Designing a nanobody against an Actinomycetes cupin protein

A lone tryptophan stands out among the many acidic side chains of this binding site. The target is an (S)-ureidoglycine aminohydrolase cupin domain-containing protein from Actinomycetes, possibly just one domain of it. All structures and effects on binding described here are computed, and none comes from an experiment.

Target sequence: MSTESAVPRVLSPDVRSHPLESDELDPSDVVAGAPATASAGLAELGGIEVGIWEITEGTVRDTEADEIFVVLSGSGTVTFEDGAVLELGPGIAVRLRAGERTVWEIRDRLRKIYVV

Starting nanobody (VHH) sequence: QVQLQESGGGLVQPGSSLRLSCAASGFSSGHAFMHWVRQAPGKGPEWVSIISHGGFVTNYATSVKGRFSISRDNPSKTLYLQMNSLRPEDSAVYYCARSHSRGYSENGDDIDFDYRGQGTQVTVSS

Here is the predicted structure of the unmutated complex.
């Protein structure tokens, strides 16, 4: 347990506009456009991290972690190796499994809550 | 391509402290866990510690709990291991590593790392 700060009841006054830290993408994972990603952790609960992730318009390859996410805003698709294509938009909840290779095509800047 | 470079090892006396660093480049957009793993001569790899992408979840092997502290600084893309109260049995090559899964084993079993650095030597002489 960390003693550096108390864990507040309100983790973010508005997750939709919560400030994020930019991530650096490996250029070899960019398929199209100039997408950029950013993220911020919010809390730990029972060994699980809850946070926010965002990606701007473009297409990227990724290898997934064991994760559940809920989309807050934006749109696009995620395509899996087995050919499944999921349409992403506000309110969808998705389970990703570690090691899944995916392609994310982002039409409108997408923000999600992640649980890992 | 992800590249990991460890540094900060050395030869120290028992009871000393060391801070290891792992510089990372070429991260993908996915969430990944970072680990420290160590390997002594003639032994298999031993998992040491894990930290989540956001830094909110950490865990340690029982042999180092209370003495070692893992941290990361995402803007500088650097992972750290602060090692206090070092013992001769901590002598090993220390590697940082990345995984896509929380499925690490505290006993160094089947951890699915996709990248590992070259390692940095820590020697604690009695």
């Amino acid at each position: 347990m960390s003693t550096e700060s108390a864990v507040p009841r309100v983790l973010s006054p508005d997750v939709r506009s919560h400030p994020l830290e930019s991530d650096e993408l490996d250029p070899s994972d960019v398929v199209a456009g100039a997408p950029a990603t950013a993220s911020a952790g919010l809390a730990e609960l029972g060994g699980i991290e809850v946070g926010i992730w965002e990606i701007t318009e473009g297409t990227v390859r990724d290898t997934e972690a064991d994760e559940i996410f809920v989309v807050l805003s934006g749109s696009g698709t995620v395509t899996f190796e087995d050919g499944a294509v999921l349409e992403l938009g506000p309110g969808i909840a998705v389970r990703l499994r570690a090691g899944e290779r995916t392609v994310w095509e982002i039409r409108d800047r997408l923000r999600k809550i992640y649980v890992v | 391509q992800v590249q990991l470079q460890e540094s900060g090892g050395g030869l120290v006396q028992p009871g000393s402290s060391l801070r290891l660093s792992c510089a990372a480049s070429g991260f993908s957009s996915g969430h990944a866990f970072m680990h420290w793993v160590r390997q002594a001569p003639g032994k298999g790899p031993e998992w040491v510690s894990i930290i989540s992408h956001g830094g909110f979840v950490t865990n340690y092997a029982t042999s180092v709990k209370g003495r070692f502290s893992i941290s990361r600084d995402n803007p500088s893309k650097t992972l750290y291991l602060q090692m206090n109260s070092l013992r001769p049995e901590d002598s090993a090559v220390y590697y940082c590593a990345r995984s896509h899964s929380r499925g690490y084993s505290e006993n160094g079993d089947d951890i699915d790392f996709d990248y590992r650095g070259q390692g940095t030597q820590v020697t604690v002489s009695s």

Numbering is sequential along each chain and follows no antibody scheme. Each design is made from the running best, initially the starting nanobody, and compared with it.

1. Q: What does H100M, in the binder's CDR3 loop, do? A: The modelled interface holds level, so the replacement is not kept. Methionine packs against target Thr63 and Glu64 as histidine does, but loses the Ala98 contact and the hydrogen bonds to the Thr63 and Asp66 backbones. New hydrogen bonds from binder Ser28 to target Asp26 and Asp29 may compensate.

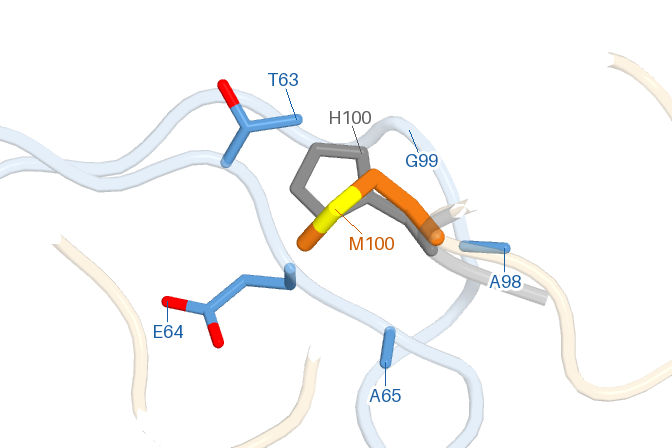
H100M, with the old side chain gray, the new one orange, and target Thr63, Glu64 and Ala98 blue. The close-ups each come from a single predicted structure, whose polar contacts are dashed; only those that persist from model to model count as bonds in the text.

2. Q: What comes of adding positive charge to CDR1 with G26R+S29K? A: Little changes in the modelled interface, and the starting nanobody stays. Both positions originally only graze the target. Arg26 now forms a salt bridge with target Asp26, and Lys29 with target Asp29. Such pairs may gain little over leaving the charges in water.

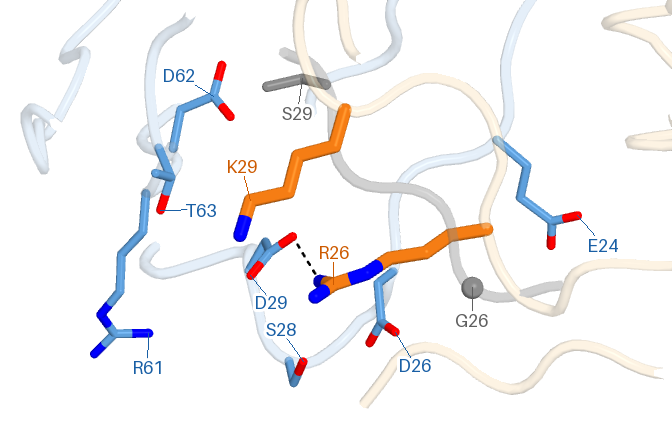
G26R+S29K beside target Asp26, Asp29 and Asp62.

3. Q: How does S52Y+R102D, spanning CDR2 and CDR3, fare? A: The modelled interface deteriorates sharply. In the running best, binder Ser52 hydrogen-bonds to target Glu49, and binder Arg102 to the backbone of target Gly47. The new design cannot be placed reliably, so its contacts are unknown. Crowding by tyrosine and repulsion between aspartate and the acidic site are both plausible causes.

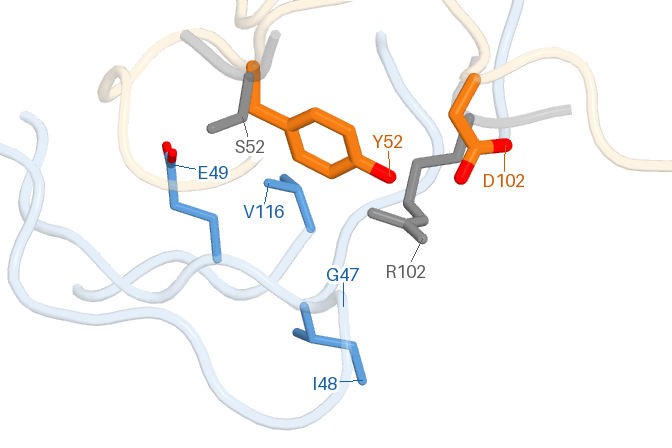
S52Y+R102D with target Gly47, Ile48, Glu49 and Val116.

4. Q: What if S52G removes that CDR2 side chain? A: The modelled interface deteriorates. Glycine lacks the hydroxyl that serine offers target Glu49 and may also loosen the loop. No trustworthy arrangement of the complex emerges, so both explanations are tentative.

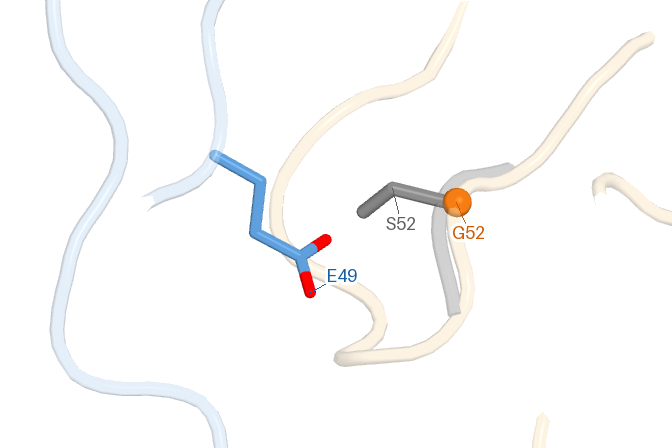
S52G next to target Glu49.

5. Q: Does G30S in CDR1 make a difference? A: The modelled interface is essentially unchanged, and glycine stays. Where glycine has no lasting contact, serine makes a backbone hydrogen bond to target Asp62, apparently of little net value.

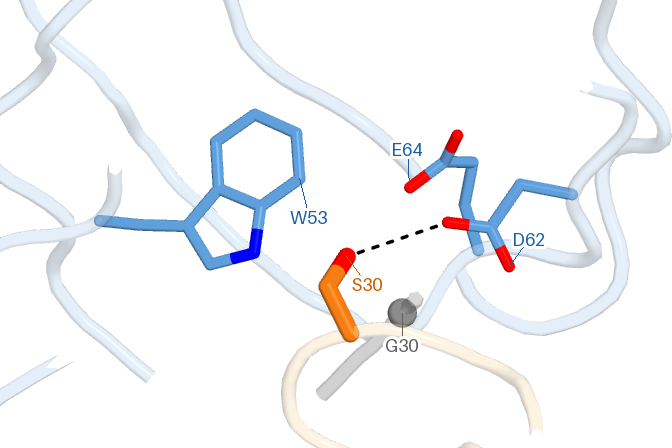
G30S near target Trp53, Asp62 and Glu64.

6. Q: What does G26R do alone? A: It leaves the modelled interface about where it was and is not adopted. Glycine only brushes target Asp26, whereas arginine rests against it and forms salt bridges with target Asp26 and Asp29. Again, pairing charges at this patch brings no clear predicted benefit.

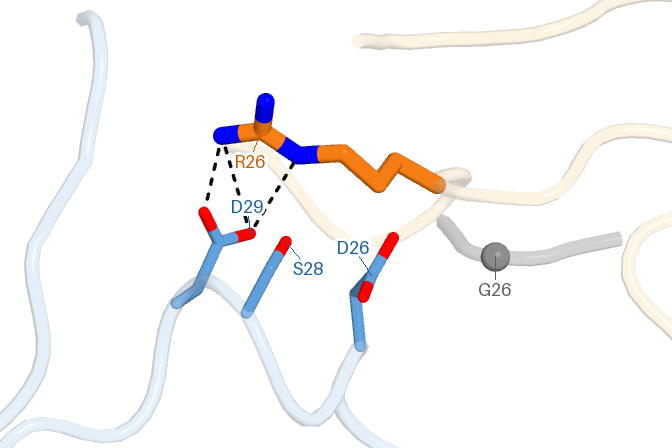
G26R with target Asp26, Ser28 and Asp29.

7. Q: What is the effect of H100L in CDR3? A: The modelled interface improves, making this the running best. Leucine gives up histidine's contacts with target Thr63 and Glu64, keeps Ala98 and the backbone hydrogen bond with Asp66, and adds packing against Ala65. A branched, nonpolar side chain probably suits the methyl groups of these alanines.

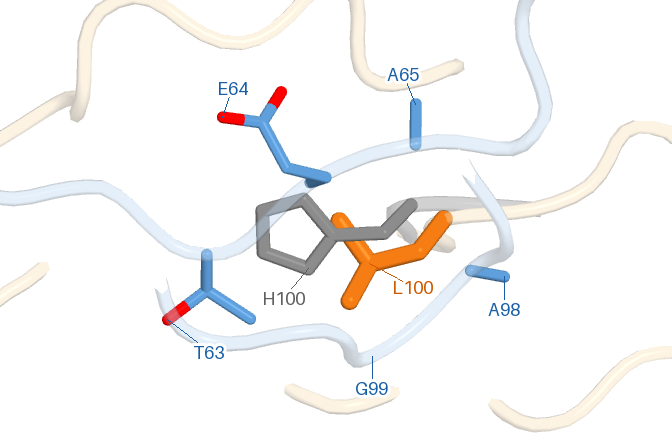
H100L among target Thr63, Glu64, Ala65 and Ala98.

8. Q: What happens when G54Y puts a ring into CDR2? A: The modelled interface deteriorates. Tyrosine retains glycine's backbone hydrogen bond to target Glu49, hydrogen-bonds to Asp23 and Ser39, and lies against Tyr114. However, binder His53 loses its bond to target Ser39, and binder His31 loses its bond to target Glu67 and its packing on Tyr114. The ring seems to win contacts at its neighbours' expense.

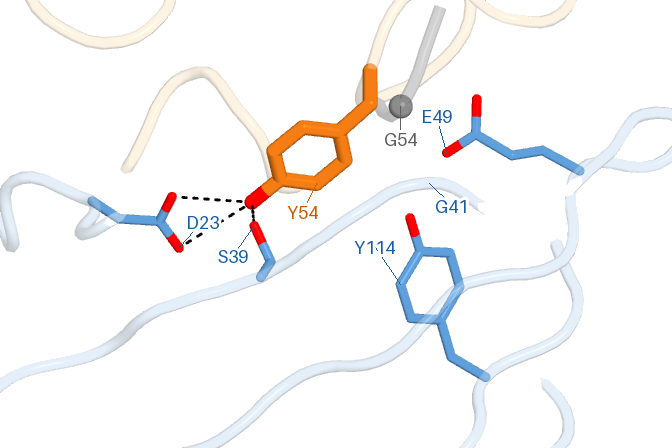
G54Y with target Asp23, Ser39, Glu49 and Tyr114.

9. Q: How does F56N, also in CDR2, turn out? A: The modelled interface stays much the same, so phenylalanine remains. Asparagine preserves the backbone hydrogen bond to target Glu49 and the packing on Gly41, Ala43 and Glu49, while trading Leu42 for Glu44. An aromatic ring appears dispensable here.

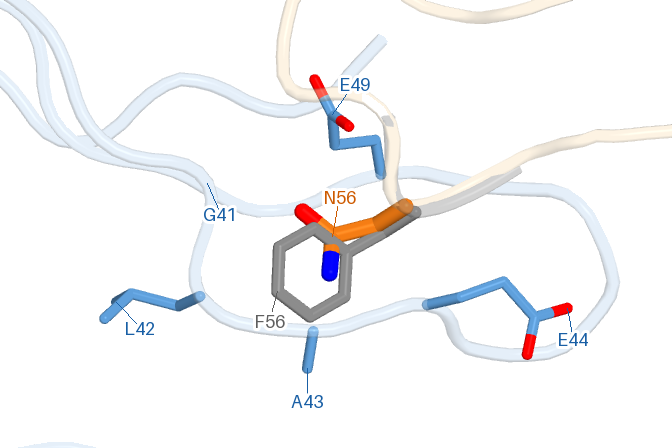
F56N alongside target Gly41, Leu42, Ala43, Glu44 and Glu49.

10. Q: What follows from H31V+F33M in CDR1? A: The modelled interface deteriorates severely. Binder His31 lies against target Trp53, Glu67 and Tyr114 and hydrogen-bonds to Glu67, whereas valine reaches only Val116. Binder Phe33 packs against that same Val116, which methionine hardly meets. Either loss could matter, and this design cannot separate them.

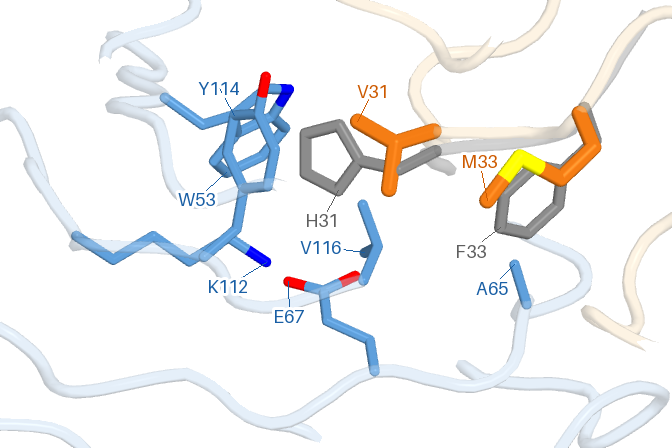
H31V+F33M with target Trp53, Glu67, Tyr114 and Val116.

11. Q: What does histidine do in CDR2, as S52H? A: With it, the modelled interface deteriorates. Like serine, it hydrogen-bonds to target Glu49, and it adds packing on Tyr114 and Val116, but binder His53 loses its bond to target Ser39. The extra bulk probably disturbs the loop's fit.

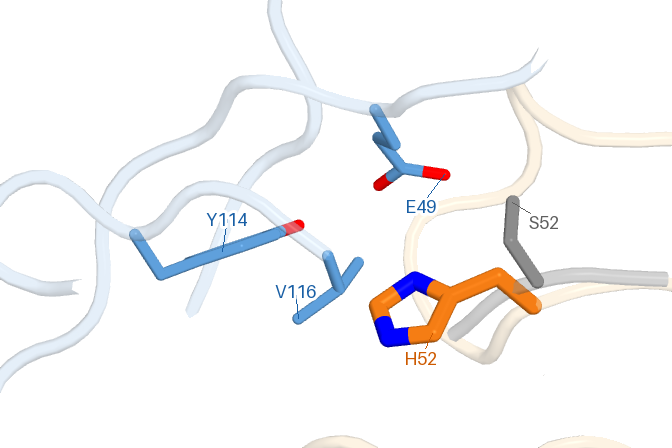
S52H near target Glu49, Tyr114 and Val116.

12. Q: How about tyrosines in CDR1 and CDR3, S28Y+L100Y? A: Together they make the modelled interface deteriorate. Binder Ser28 scarcely reaches the target, while Tyr28 settles on target Leu25 and Trp53. Binder Tyr100 keeps the backbone bond with target Asp66 but leaves Ala65 and Ala98 for Thr63 and Glu64. Elsewhere, binder Lys77 gains a salt bridge with target Glu24, and binder Phe33 parts from target Val116. The lost nonpolar packing may be responsible, though neither replacement is tested alone.

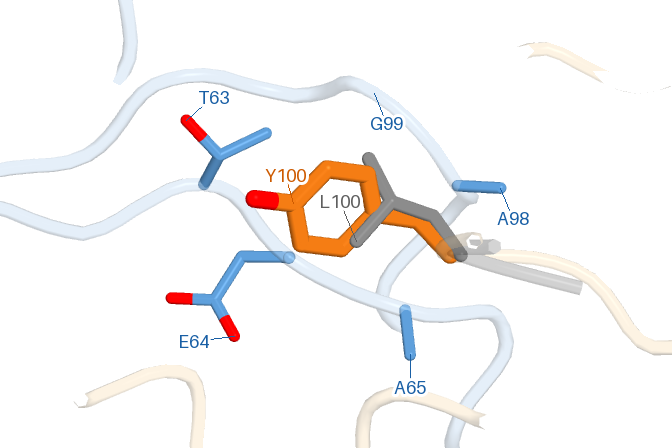
L100Y with target Thr63, Glu64, Ala65 and Ala98.

13. Q: What results from H31Y+H53N, in CDR1 and CDR2? A: The modelled interface deteriorates. Binder Tyr31 keeps histidine's packing partners but hydrogen-bonds to target Lys112 instead of Glu67. Binder Asn53 retains the bond to target Ser39 and adds another to Tyr114. These contacts do not clearly explain the decline or single out either replacement.

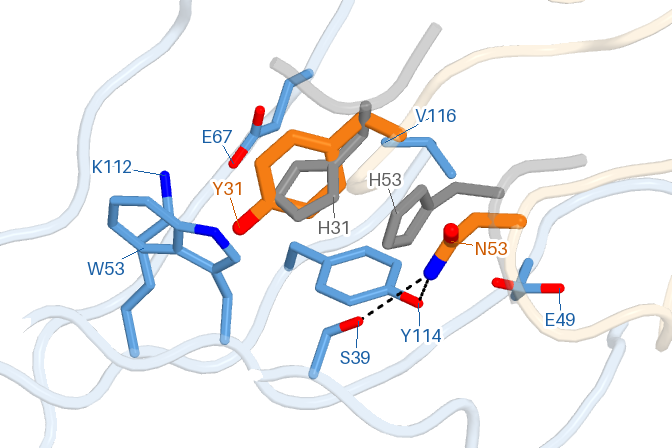
H31Y+H53N with target Ser39, Trp53, Glu67, Lys112 and Tyr114.

14. Q: Where does F56L in CDR2 lead? A: The modelled interface improves, and Leu56 joins Leu100 in the running best. Like phenylalanine, leucine sits against target Gly41, Leu42, Ala43 and Glu49, with a backbone hydrogen bond to Glu49. It may fit these strands more comfortably, but the unchanged contacts do not explain the gain.

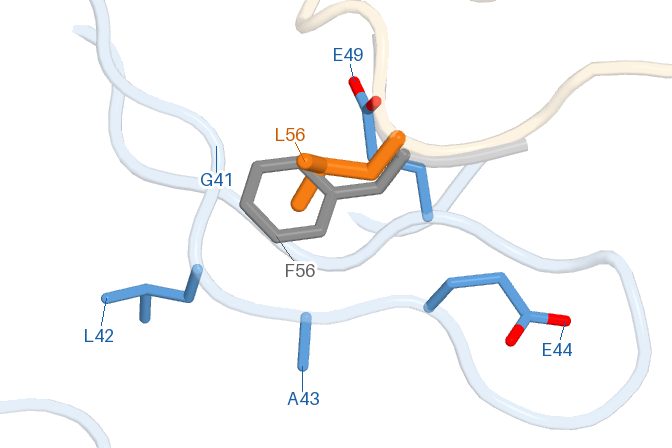
F56L beside target Gly41, Leu42, Ala43 and Glu49.

15. Q: What does H31R+G103Y, in CDR1 and CDR3, bring? A: The modelled interface improves, and both replacements are carried forward. Binder Arg31 keeps histidine's packing on target Trp53, Glu67 and Tyr114, adds Val116, and forms salt bridges with Glu64 and Glu67, although it approaches the positive Lys112. Binder position 103 has no persistent target contact as glycine or tyrosine. Binder Arg102 gains packing on target Ile48, while binder Lys77 loses a hydrogen bond to the backbone of target Glu24. This design alone cannot assign the credit.

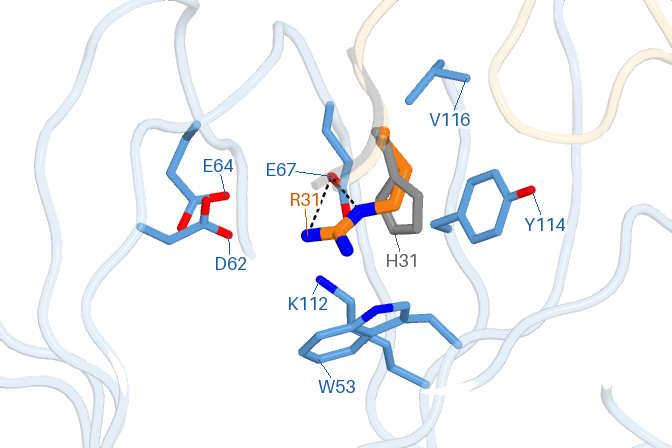
H31R among target Trp53, Glu64, Glu67, Lys112 and Tyr114.

16. Q: What if R31H restores histidine while binder Tyr103 stays? A: The modelled interface barely shifts, and the running best keeps arginine. Histidine gives up the salt bridges but hydrogen-bonds to target Glu67 and rests on Trp53 and Tyr114, while binder Ser28 switches from target Asp26 and Asp29 to Asp62. This suggests that G103Y contributes to the preceding gain, perhaps by shaping CDR3, though no direct contact accounts for it.

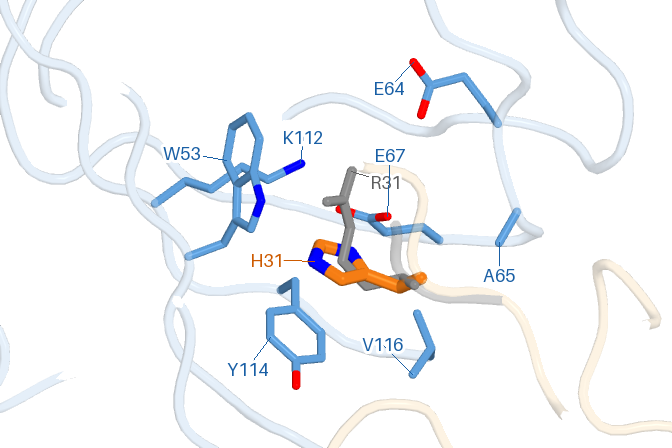
R31H with target Trp53, Glu64, Glu67 and Tyr114.

17. Q: How does a positive charge in CDR3, L100R, play out? A: The modelled interface deteriorates. Arginine keeps target Ala98 and the backbone bond with Asp66, but exchanges Ala65 for packing and a hydrogen bond at Thr63. Binder Gly26 and Ser28 also lose hydrogen bonds to target Asp26. Of the residues tried here, only leucine packs against target Ala65, which may be its advantage.

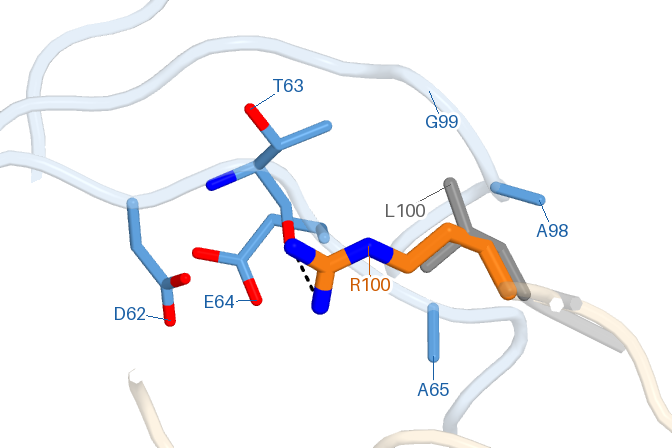
L100R near target Thr63, Glu64, Ala65 and Ala98.

18. Q: What happens with proline in CDR1, R31P? A: The modelled interface holds roughly steady, and the replacement is not taken up. Proline touches target Glu67 and Tyr114, without arginine's salt bridges or its reach to Trp53 and Val116. Binder Ser28 loses its bonds to target Asp26 and Asp29, while binder Ser29 gains a backbone bond to target Trp53. Proline's rigidity may offset the losses.

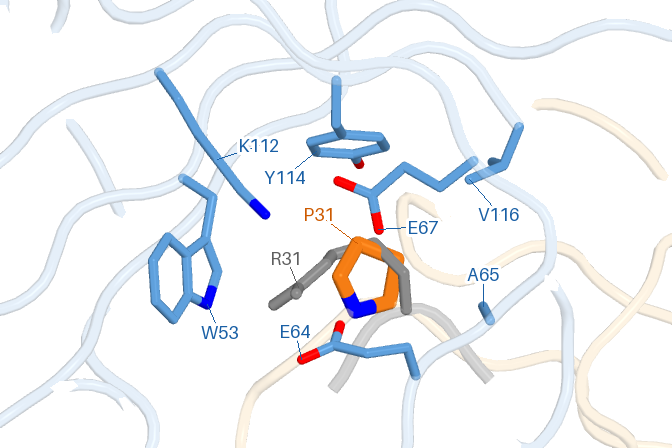
R31P with target Trp53, Glu67, Tyr114 and Val116.

The best design overall is design 15, which carries H31R+F56L+L100's founding replacement H100L+G103Y. Its modelled interface improves greatly on the starting one and is predicted with confidence.

Final sequence: QVQLQESGGGLVQPGSSLRLSCAASGFSSGRAFMHWVRQAPGKGPEWVSIISHGGLVTNYATSVKGRFSISRDNPSKTLYLQMNSLRPEDSAVYYCARSLSRYYSENGDDIDFDYRGQGTQVTVSS

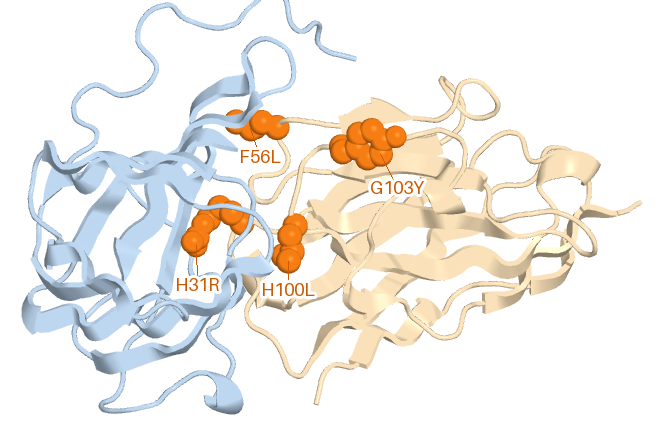
The whole final complex, with the target pale blue, the binder pale orange and the side chains that differ from the start as orange spheres.

The predictions favor a binder whose CDR2 wraps target Glu49 with the hydroxyl of Ser52 and the backbone of positions 54 to 56. They prefer leucine at binder position 56, against target Gly41 to Ala43, and at binder position 100, against target Ala65 and Ala98. Binder position 31 lies on target Glu67 and Tyr114, where arginine, histidine and proline serve about equally. Binder Tyr103 appears to help indirectly. Binder Phe33, His53 and Arg102 are reasonable to retain, although each is replaced only as part of a pair.

The predictions disfavor glycine or a bulky ring at binder position 52, tyrosine at 54 and arginine at 100, as well as the pairs H31V+F33M, H31Y+H53N and S28Y+L100Y. Acidic as the site is, extra salt bridges from CDR1 bring little predicted gain, and the clearest benefits come from well-fitted nonpolar side chains of moderate size.